Scientist: The target is an MmcQ/YjbR family DNA-binding protein from an Oscillospiraceae bacterium.

Its sequence: MTREELEIMILDRYGVRADYPFEDDLETGVFRHTGTGKWFALAMNINAQKLGKCEKMQTSVVNLKCAPEIIESLVGKEPGIYRAYHMNKLHWLTAVLSECTSDILSWLLDISYDLTRGKKKGLSH

The starting 64-residue minibinder: EKYNKEEVLRLAERAEKFHNLTDDMKFIIKIAKLMFKDDGDDDGEEDIQYFAEQLLEFIKELEQ

Structure prediction before any mutation:
Amino acid sequence: MTREELEIMILDRYGVRADYPFEDDLETGVFRHTGTGKWFALAMNINAQKLGKCEKMQTSVVNLKCAPEIIESLVGKEPGIYRAYHMNKLHWLTAVLSECTSDILSWLLDISYDLTRGKKKGLSH
Amino acid sequence: EKYNKEEVLRLAERAEKFHNLTDDMKFIIKIAKLMFKDDGDDDGEEDIQYFAEQLLEFIKELEQ
């Protein structure tokens, strides 16, 4: 999918628009919970070589929070899923938008959104 | 846990004042400042520790 399609998906699913807090990088968007301000997605354009690719080309990615066991099951097995760029590699992953299906991205978005909502530490009431 | 959100912000402010920051360092500093700037519900302890440790490593490297 494209960056624009990702932004539409997030708006439709969660009612959230990107913030652009990086003055020197207007293409880097942050998606936050409206109540807490916690980040659940970081969308950016990066050089593909930062992901270990040979090409010197810009690629659209999204960083998403995820469970370590899910990250391990996807990295190297699911197309477009990489260890996090500039985030904690144990708890975040990087998804390349052009390499992932919308089904995989929506699933990973739901995981990240839920993990960052807070108060989900197994407390039941 | 060694660090809280307020300490990460202080470390980010210290690191950002160096003149020899790489682009990667600058981006990580900005992430830390933006991610932890609000005093809302704080459930991201693993992220707090990660960024605190990264910023401390940056400061040590930059002071050389």

What is the site like?

Colleague: It is mostly loops and strands. The binder's second helix lies against target Phe22, Trp39 and His86, while its third reaches target Lys65 and Asn88. All structures and outcomes here are computed, not measured, with each effect resting on a structure predictor's interface score.

Scientist: What does serine in place of the binder's Met35 do?

Colleague: The score is essentially unchanged, so the start remains our baseline. Packing against target Trp39 and Met87 gives way to a hydrogen bond with Trp39, which may compensate.

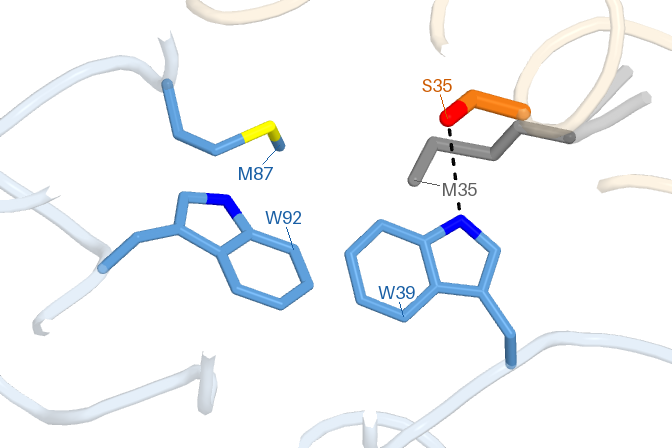
Serine in place of Met35 near target Trp39 and Met87, with the old side chain gray, the new orange and target residues blue. These views use one predicted model apiece and draw its polar contacts as dashes; some don't hold up in repeat predictions, and the text doesn't count them.

Scientist: And tyrosine in place of Asp24, isoleucine in place of Leu34 and threonine in place of Asp43?

Colleague: That mutant is inferior by the score. Binder Asp24 can no longer pair with target Lys50, but the modelled placement is too uncertain to explain the result.

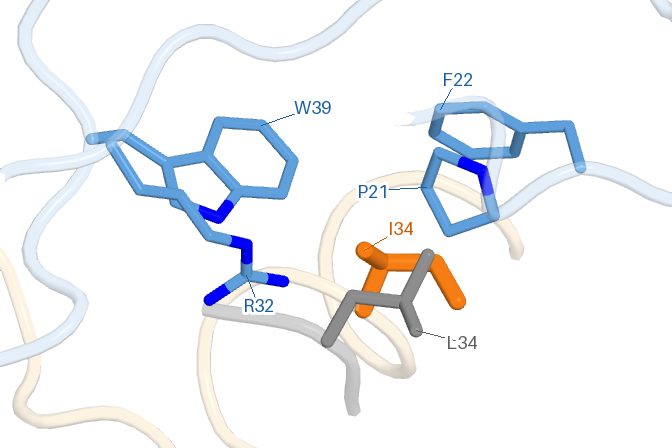
Isoleucine in place of Leu34, near target Pro21, Phe22 and Trp39.

Scientist: Aspartate in place of Phe27, lysine in place of Glu46 and leucine in place of Tyr50?

Colleague: It scores about level, and the baseline stays. The binder shifts and position 46 loses its salt bridge to target Lys65. New links, from Asp27 to target Tyr85 and Lys30 to target Asp25, may offset that.

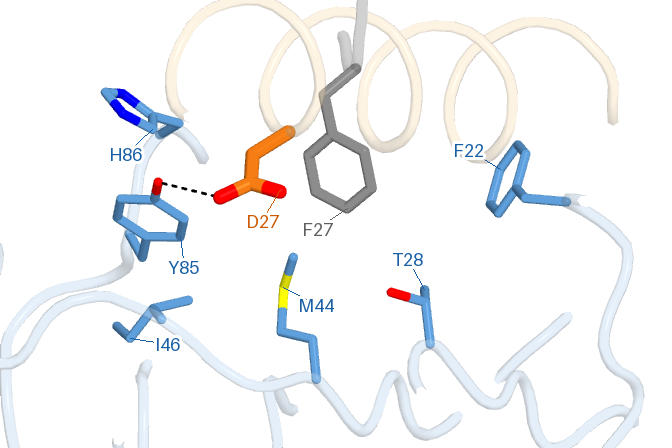
Aspartate in place of Phe27, near target Phe22, Met44 and Tyr85.

Scientist: What about methionine in place of Phe27 and tryptophan in place of Tyr50?

Colleague: The pair is predicted to boost binding and joins the baseline. Met27 still rests against target Phe22 and His86. On the third helix, Trp50 adds target His86 to its contacts with Met87 and Asn88. Its broader ring may cover that loop better, though neither mutation is isolated.

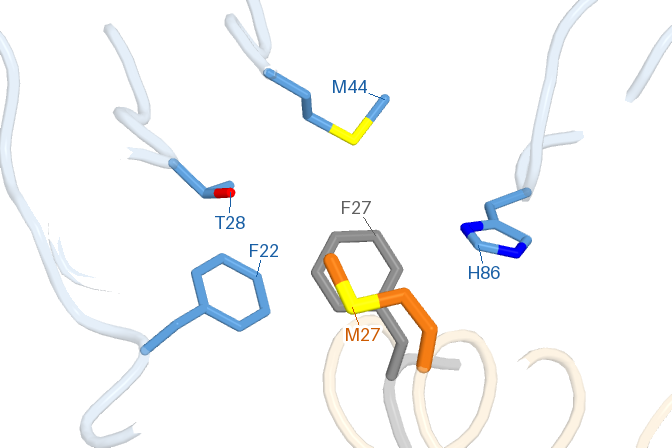
Methionine in place of Phe27, near target Phe22 and His86.

Scientist: Tyrosine in place of both Ile28 and Asp47?

Colleague: This is predicted to diminish binding. Tyr28 adds contact with target Tyr85, but position 47 loses its bonds to target Lys65 and Trp92, and binder Glu46 also releases Lys65. That lysine probably needs acidic partners.

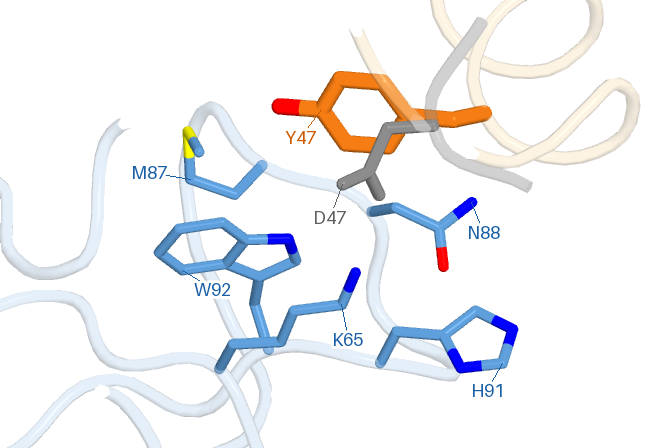
Tyrosine in place of Asp47, near target Lys65, Asn88 and Trp92.

Scientist: Alanine in place of Ile31, with glutamine in place of Leu34?

Colleague: By the score, it is inferior. Ala31 still touches target Trp39 but no longer reaches Phe22 or His86. Gln34 adds a backbone hydrogen bond with target Arg32, perhaps too little to repay the lost hydrophobic surface.

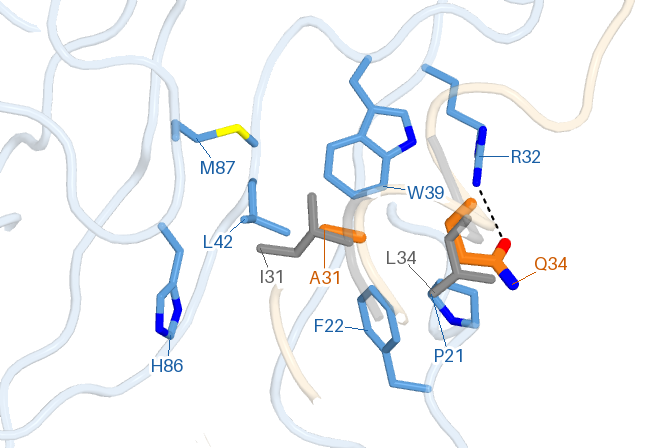
Glutamine in place of Leu34 and alanine in place of Ile31, near target Phe22, Arg32 and Trp39.

Scientist: Alanine in place of Leu34, aspartate in place of Gly44 and tyrosine in place of Phe51?

Colleague: This mutant is superior by the score and becomes the baseline. Ala34 keeps leucine's partners, target Pro21, Phe22 and Trp39. In the binder's loop, Asp44 forms salt bridges with target Lys38 and Lys65, which glycine cannot. Tyr51's added hydroxyl hydrogen-bonds to the backbone of target His86.

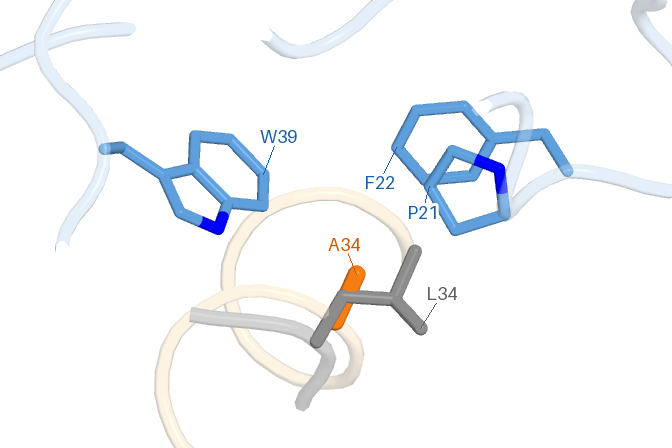
Alanine in place of Leu34, near target Pro21, Phe22 and Trp39.

Scientist: Serine in place of Asp24, glutamate in place of Lys30 and leucine in place of Ile31?

Colleague: Together they are predicted to diminish binding. Leu31 touches more of the target, but Ser24 loses the salt bridge to target Lys50. Glu30 gives up those to the target's own Asp24 and Asp25, and may repel them.

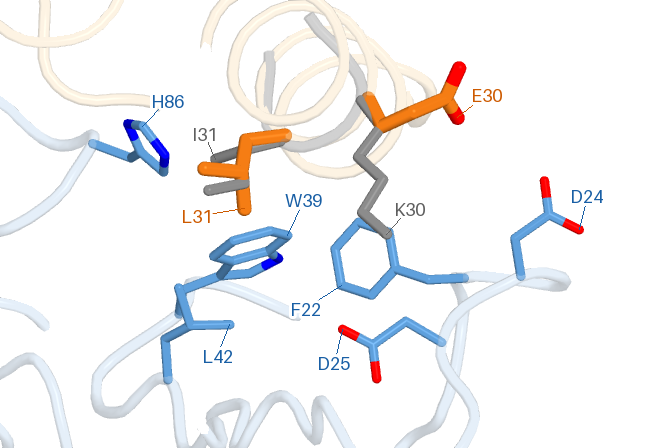
Leucine in place of Ile31 and glutamate in place of Lys30, near target Asp24, Asp25 and Trp39.

Scientist: How about valine in place of Ala34 and arginine in place of Tyr51?

Colleague: It comes out inferior by the score. Both positions keep their partners, including the backbone of target His86, so the contacts don't explain why.

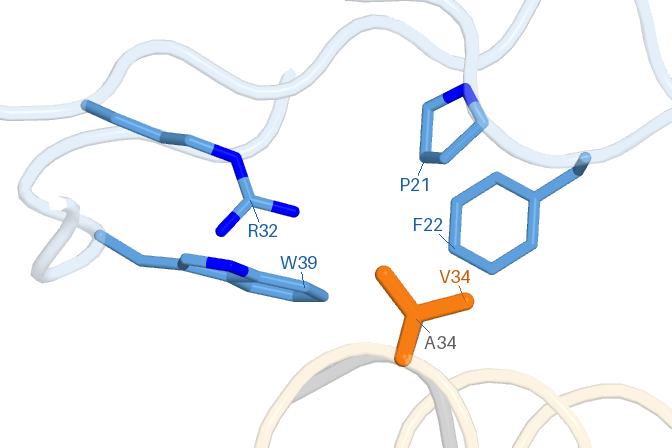
Valine in place of Ala34, near target Pro21, Phe22 and Trp39.

Scientist: Proline in place of Glu45?

Colleague: It is predicted to boost binding and is kept. Neither residue holds a lasting target contact, and binder Asp38 even loses its salt bridge to target Arg32. Proline might steady the start of the third helix, but that is conjecture.

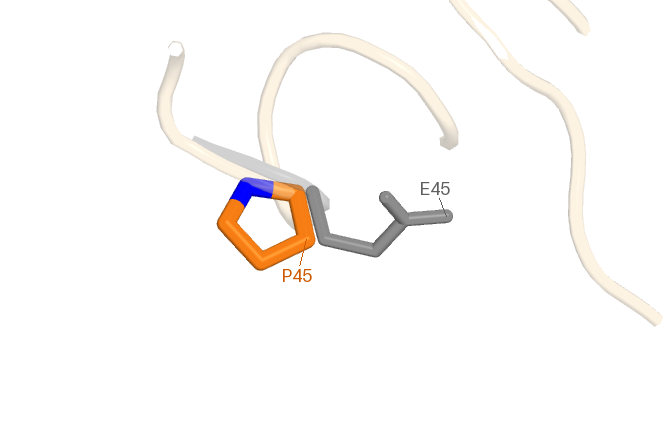
Proline in place of Glu45, with no target residue close enough to draw.

Scientist: Proline in place of Ile28, histidine in place of Lys30 and phenylalanine in place of Asp41?

Colleague: That is far inferior by the score. His30 loses the salt bridge to target Asp25, and the binder's loop loses its bonds to target Lys38. Pro28 still touches target His86, but proline within a helix may distort it.

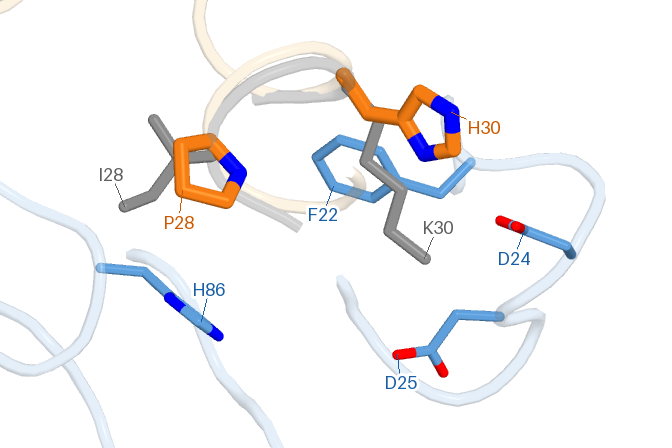
Histidine in place of Lys30 and proline in place of Ile28, near target Phe22, Asp25 and His86.

Scientist: Aspartate in place of Met27 and asparagine in place of Asp41?

Colleague: The prediction is diminished binding. Asp27 stays against target His86, and Asn41 trades target Thr36 for a hydrogen bond to Arg32. Binder Asp42 and Asp44 lose their hold on target Lys38, which may be the cost.

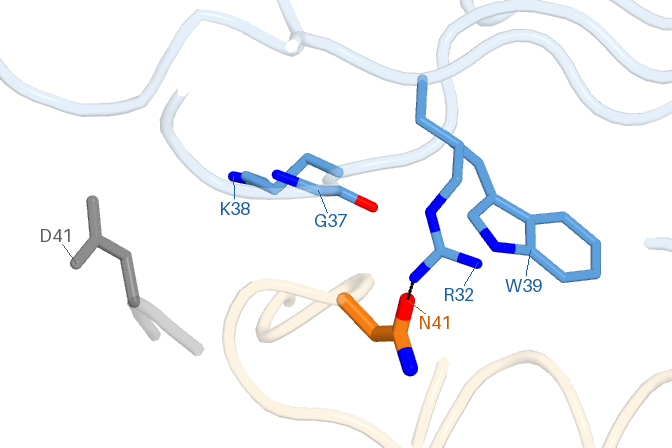
Asparagine in place of Asp41, near target Arg32 and Lys38, with the old binder laid onto the new pose.

Scientist: Glutamate in place of Asp41 and alanine in place of Asp42?

Colleague: The score rates this superior, and both carry forward. These loop positions give up contact with target Thr36 and a backbone hydrogen bond with Lys38, while binder Ile31 gains target Leu42. The second helix may sit better, though the cause is unclear.

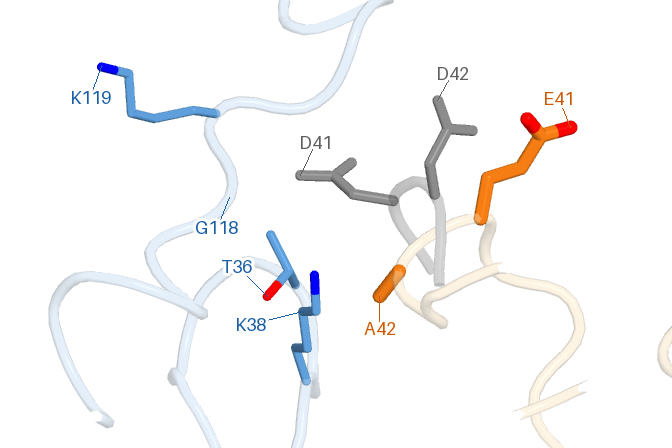
Glutamate in place of Asp41 and alanine in place of Asp42, near target Thr36 and Lys38.

Scientist: Glutamine in place of Ile28 and aspartate in place of Glu46?

Colleague: They are predicted to diminish binding sharply. Gln28 stays against target His86, and Asp46 adds a hydrogen bond to target His91. The damage may be indirect: binder Ile31 leaves target Leu42, and Asp44 loses target Lys38.

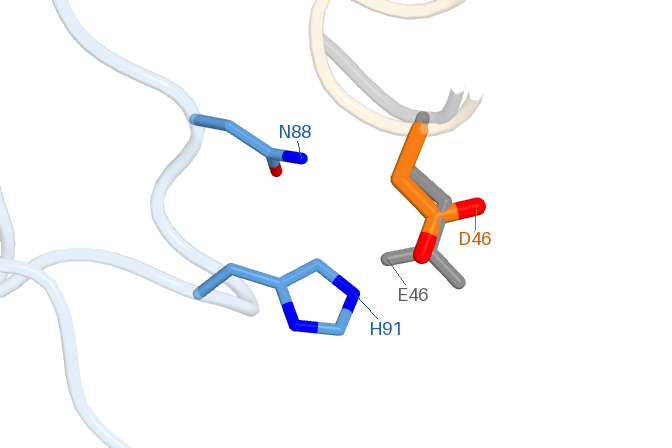
Aspartate in place of Glu46, near target Asn88 and His91.

Scientist: Phenylalanine in place of Met35 and glutamate in place of Asp44?

Colleague: By the score, this mutant is far inferior. Glu44 keeps the salt bridges and Phe35 reaches target Trp92, but binder Ile31 and Ala34 lose target Leu42 and Pro21, respectively. The rigid ring may displace the helix, though the longer acid could also contribute.

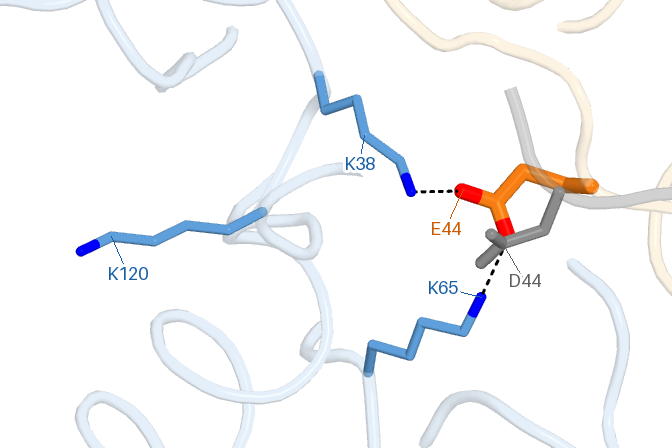
Glutamate in place of Asp44, near target Lys38 and Lys65.

Scientist: Phenylalanine in place of Tyr51?

Colleague: This reversal is predicted to diminish binding. Removing just the hydroxyl removes its hydrogen bond to the backbone of target His86, which suggests that bond matters.

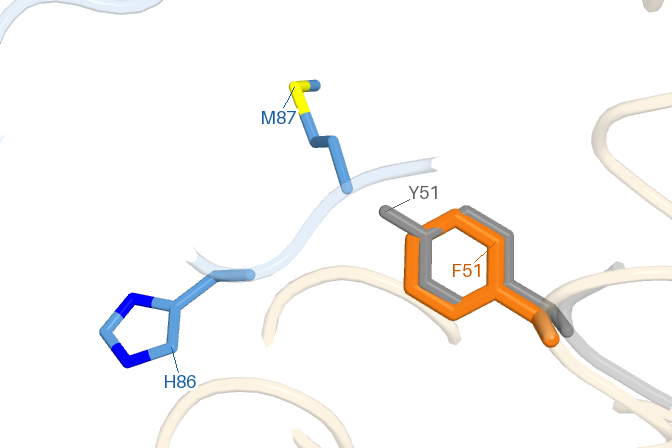
Phenylalanine in place of Tyr51, near target His86 and Met87.

Scientist: Threonine in place of Ile28 and glutamate in place of Gln54?

Colleague: The mutant is superior by the score and becomes the baseline. Thr28 turns a packing contact with target His86 into a hydrogen bond, plausibly suiting that polar ring. Position 54 has no persistent target contact either way, but its new charge could contribute.

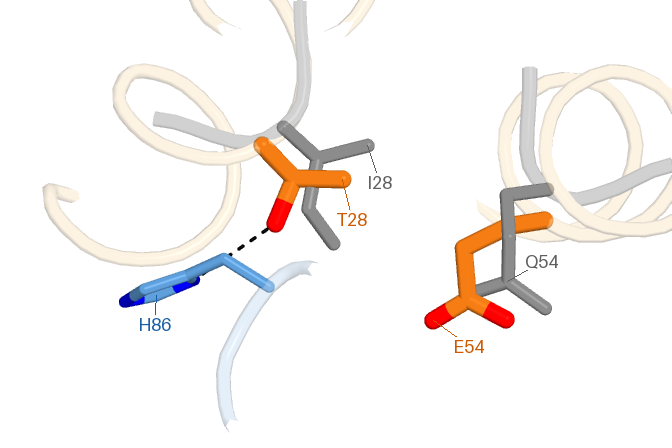
Threonine in place of Ile28 and glutamate in place of Gln54, with target His86.

Scientist: Which design is best overall?

Colleague: That one, which is far superior to the start by the score and has a confidently predicted interface.

Its sequence: EKYNKEEVLRLAERAEKFHNLTDDMKMTIKIAKAMFKDDGEADDPEDIQWYAEELLEFIKELEQ

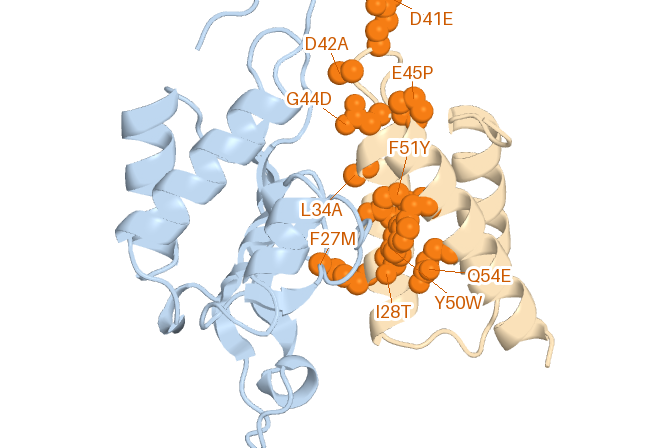
The final complex, with the target pale blue, the binder pale orange and side chains that differ from the start as orange spheres.

Scientist: So what does this target want from a binder?

Colleague: The predictions favor a second helix with modest hydrophobic side chains, Met27, Ile31, Ala34 and Met35, across target Phe22, Trp39, Leu42 and Met44, although serine is tolerated at 35. Around target His86, they favor the broad ring of binder Trp50 and the hydroxyls of Thr28 and Tyr51.

They also favor matched charges: binder Asp24 with target Lys50, binder Lys30 with target Asp25, and binder Asp44, Glu46 and Asp47 around target Lys65, with Asp44 also reaching target Lys38. Binder Glu46 and the link from Asp38 to target Arg32 seem more negotiable.

Designs fare worse with proline, glutamine or tyrosine at binder position 28, phenylalanine at 35, or no acid at 24 or 47. Those mutations all come in combinations, so the warnings are tentative. Of the retained mutations, only Tyr51 and Pro45, at the start of the third helix, show a predicted benefit in isolation.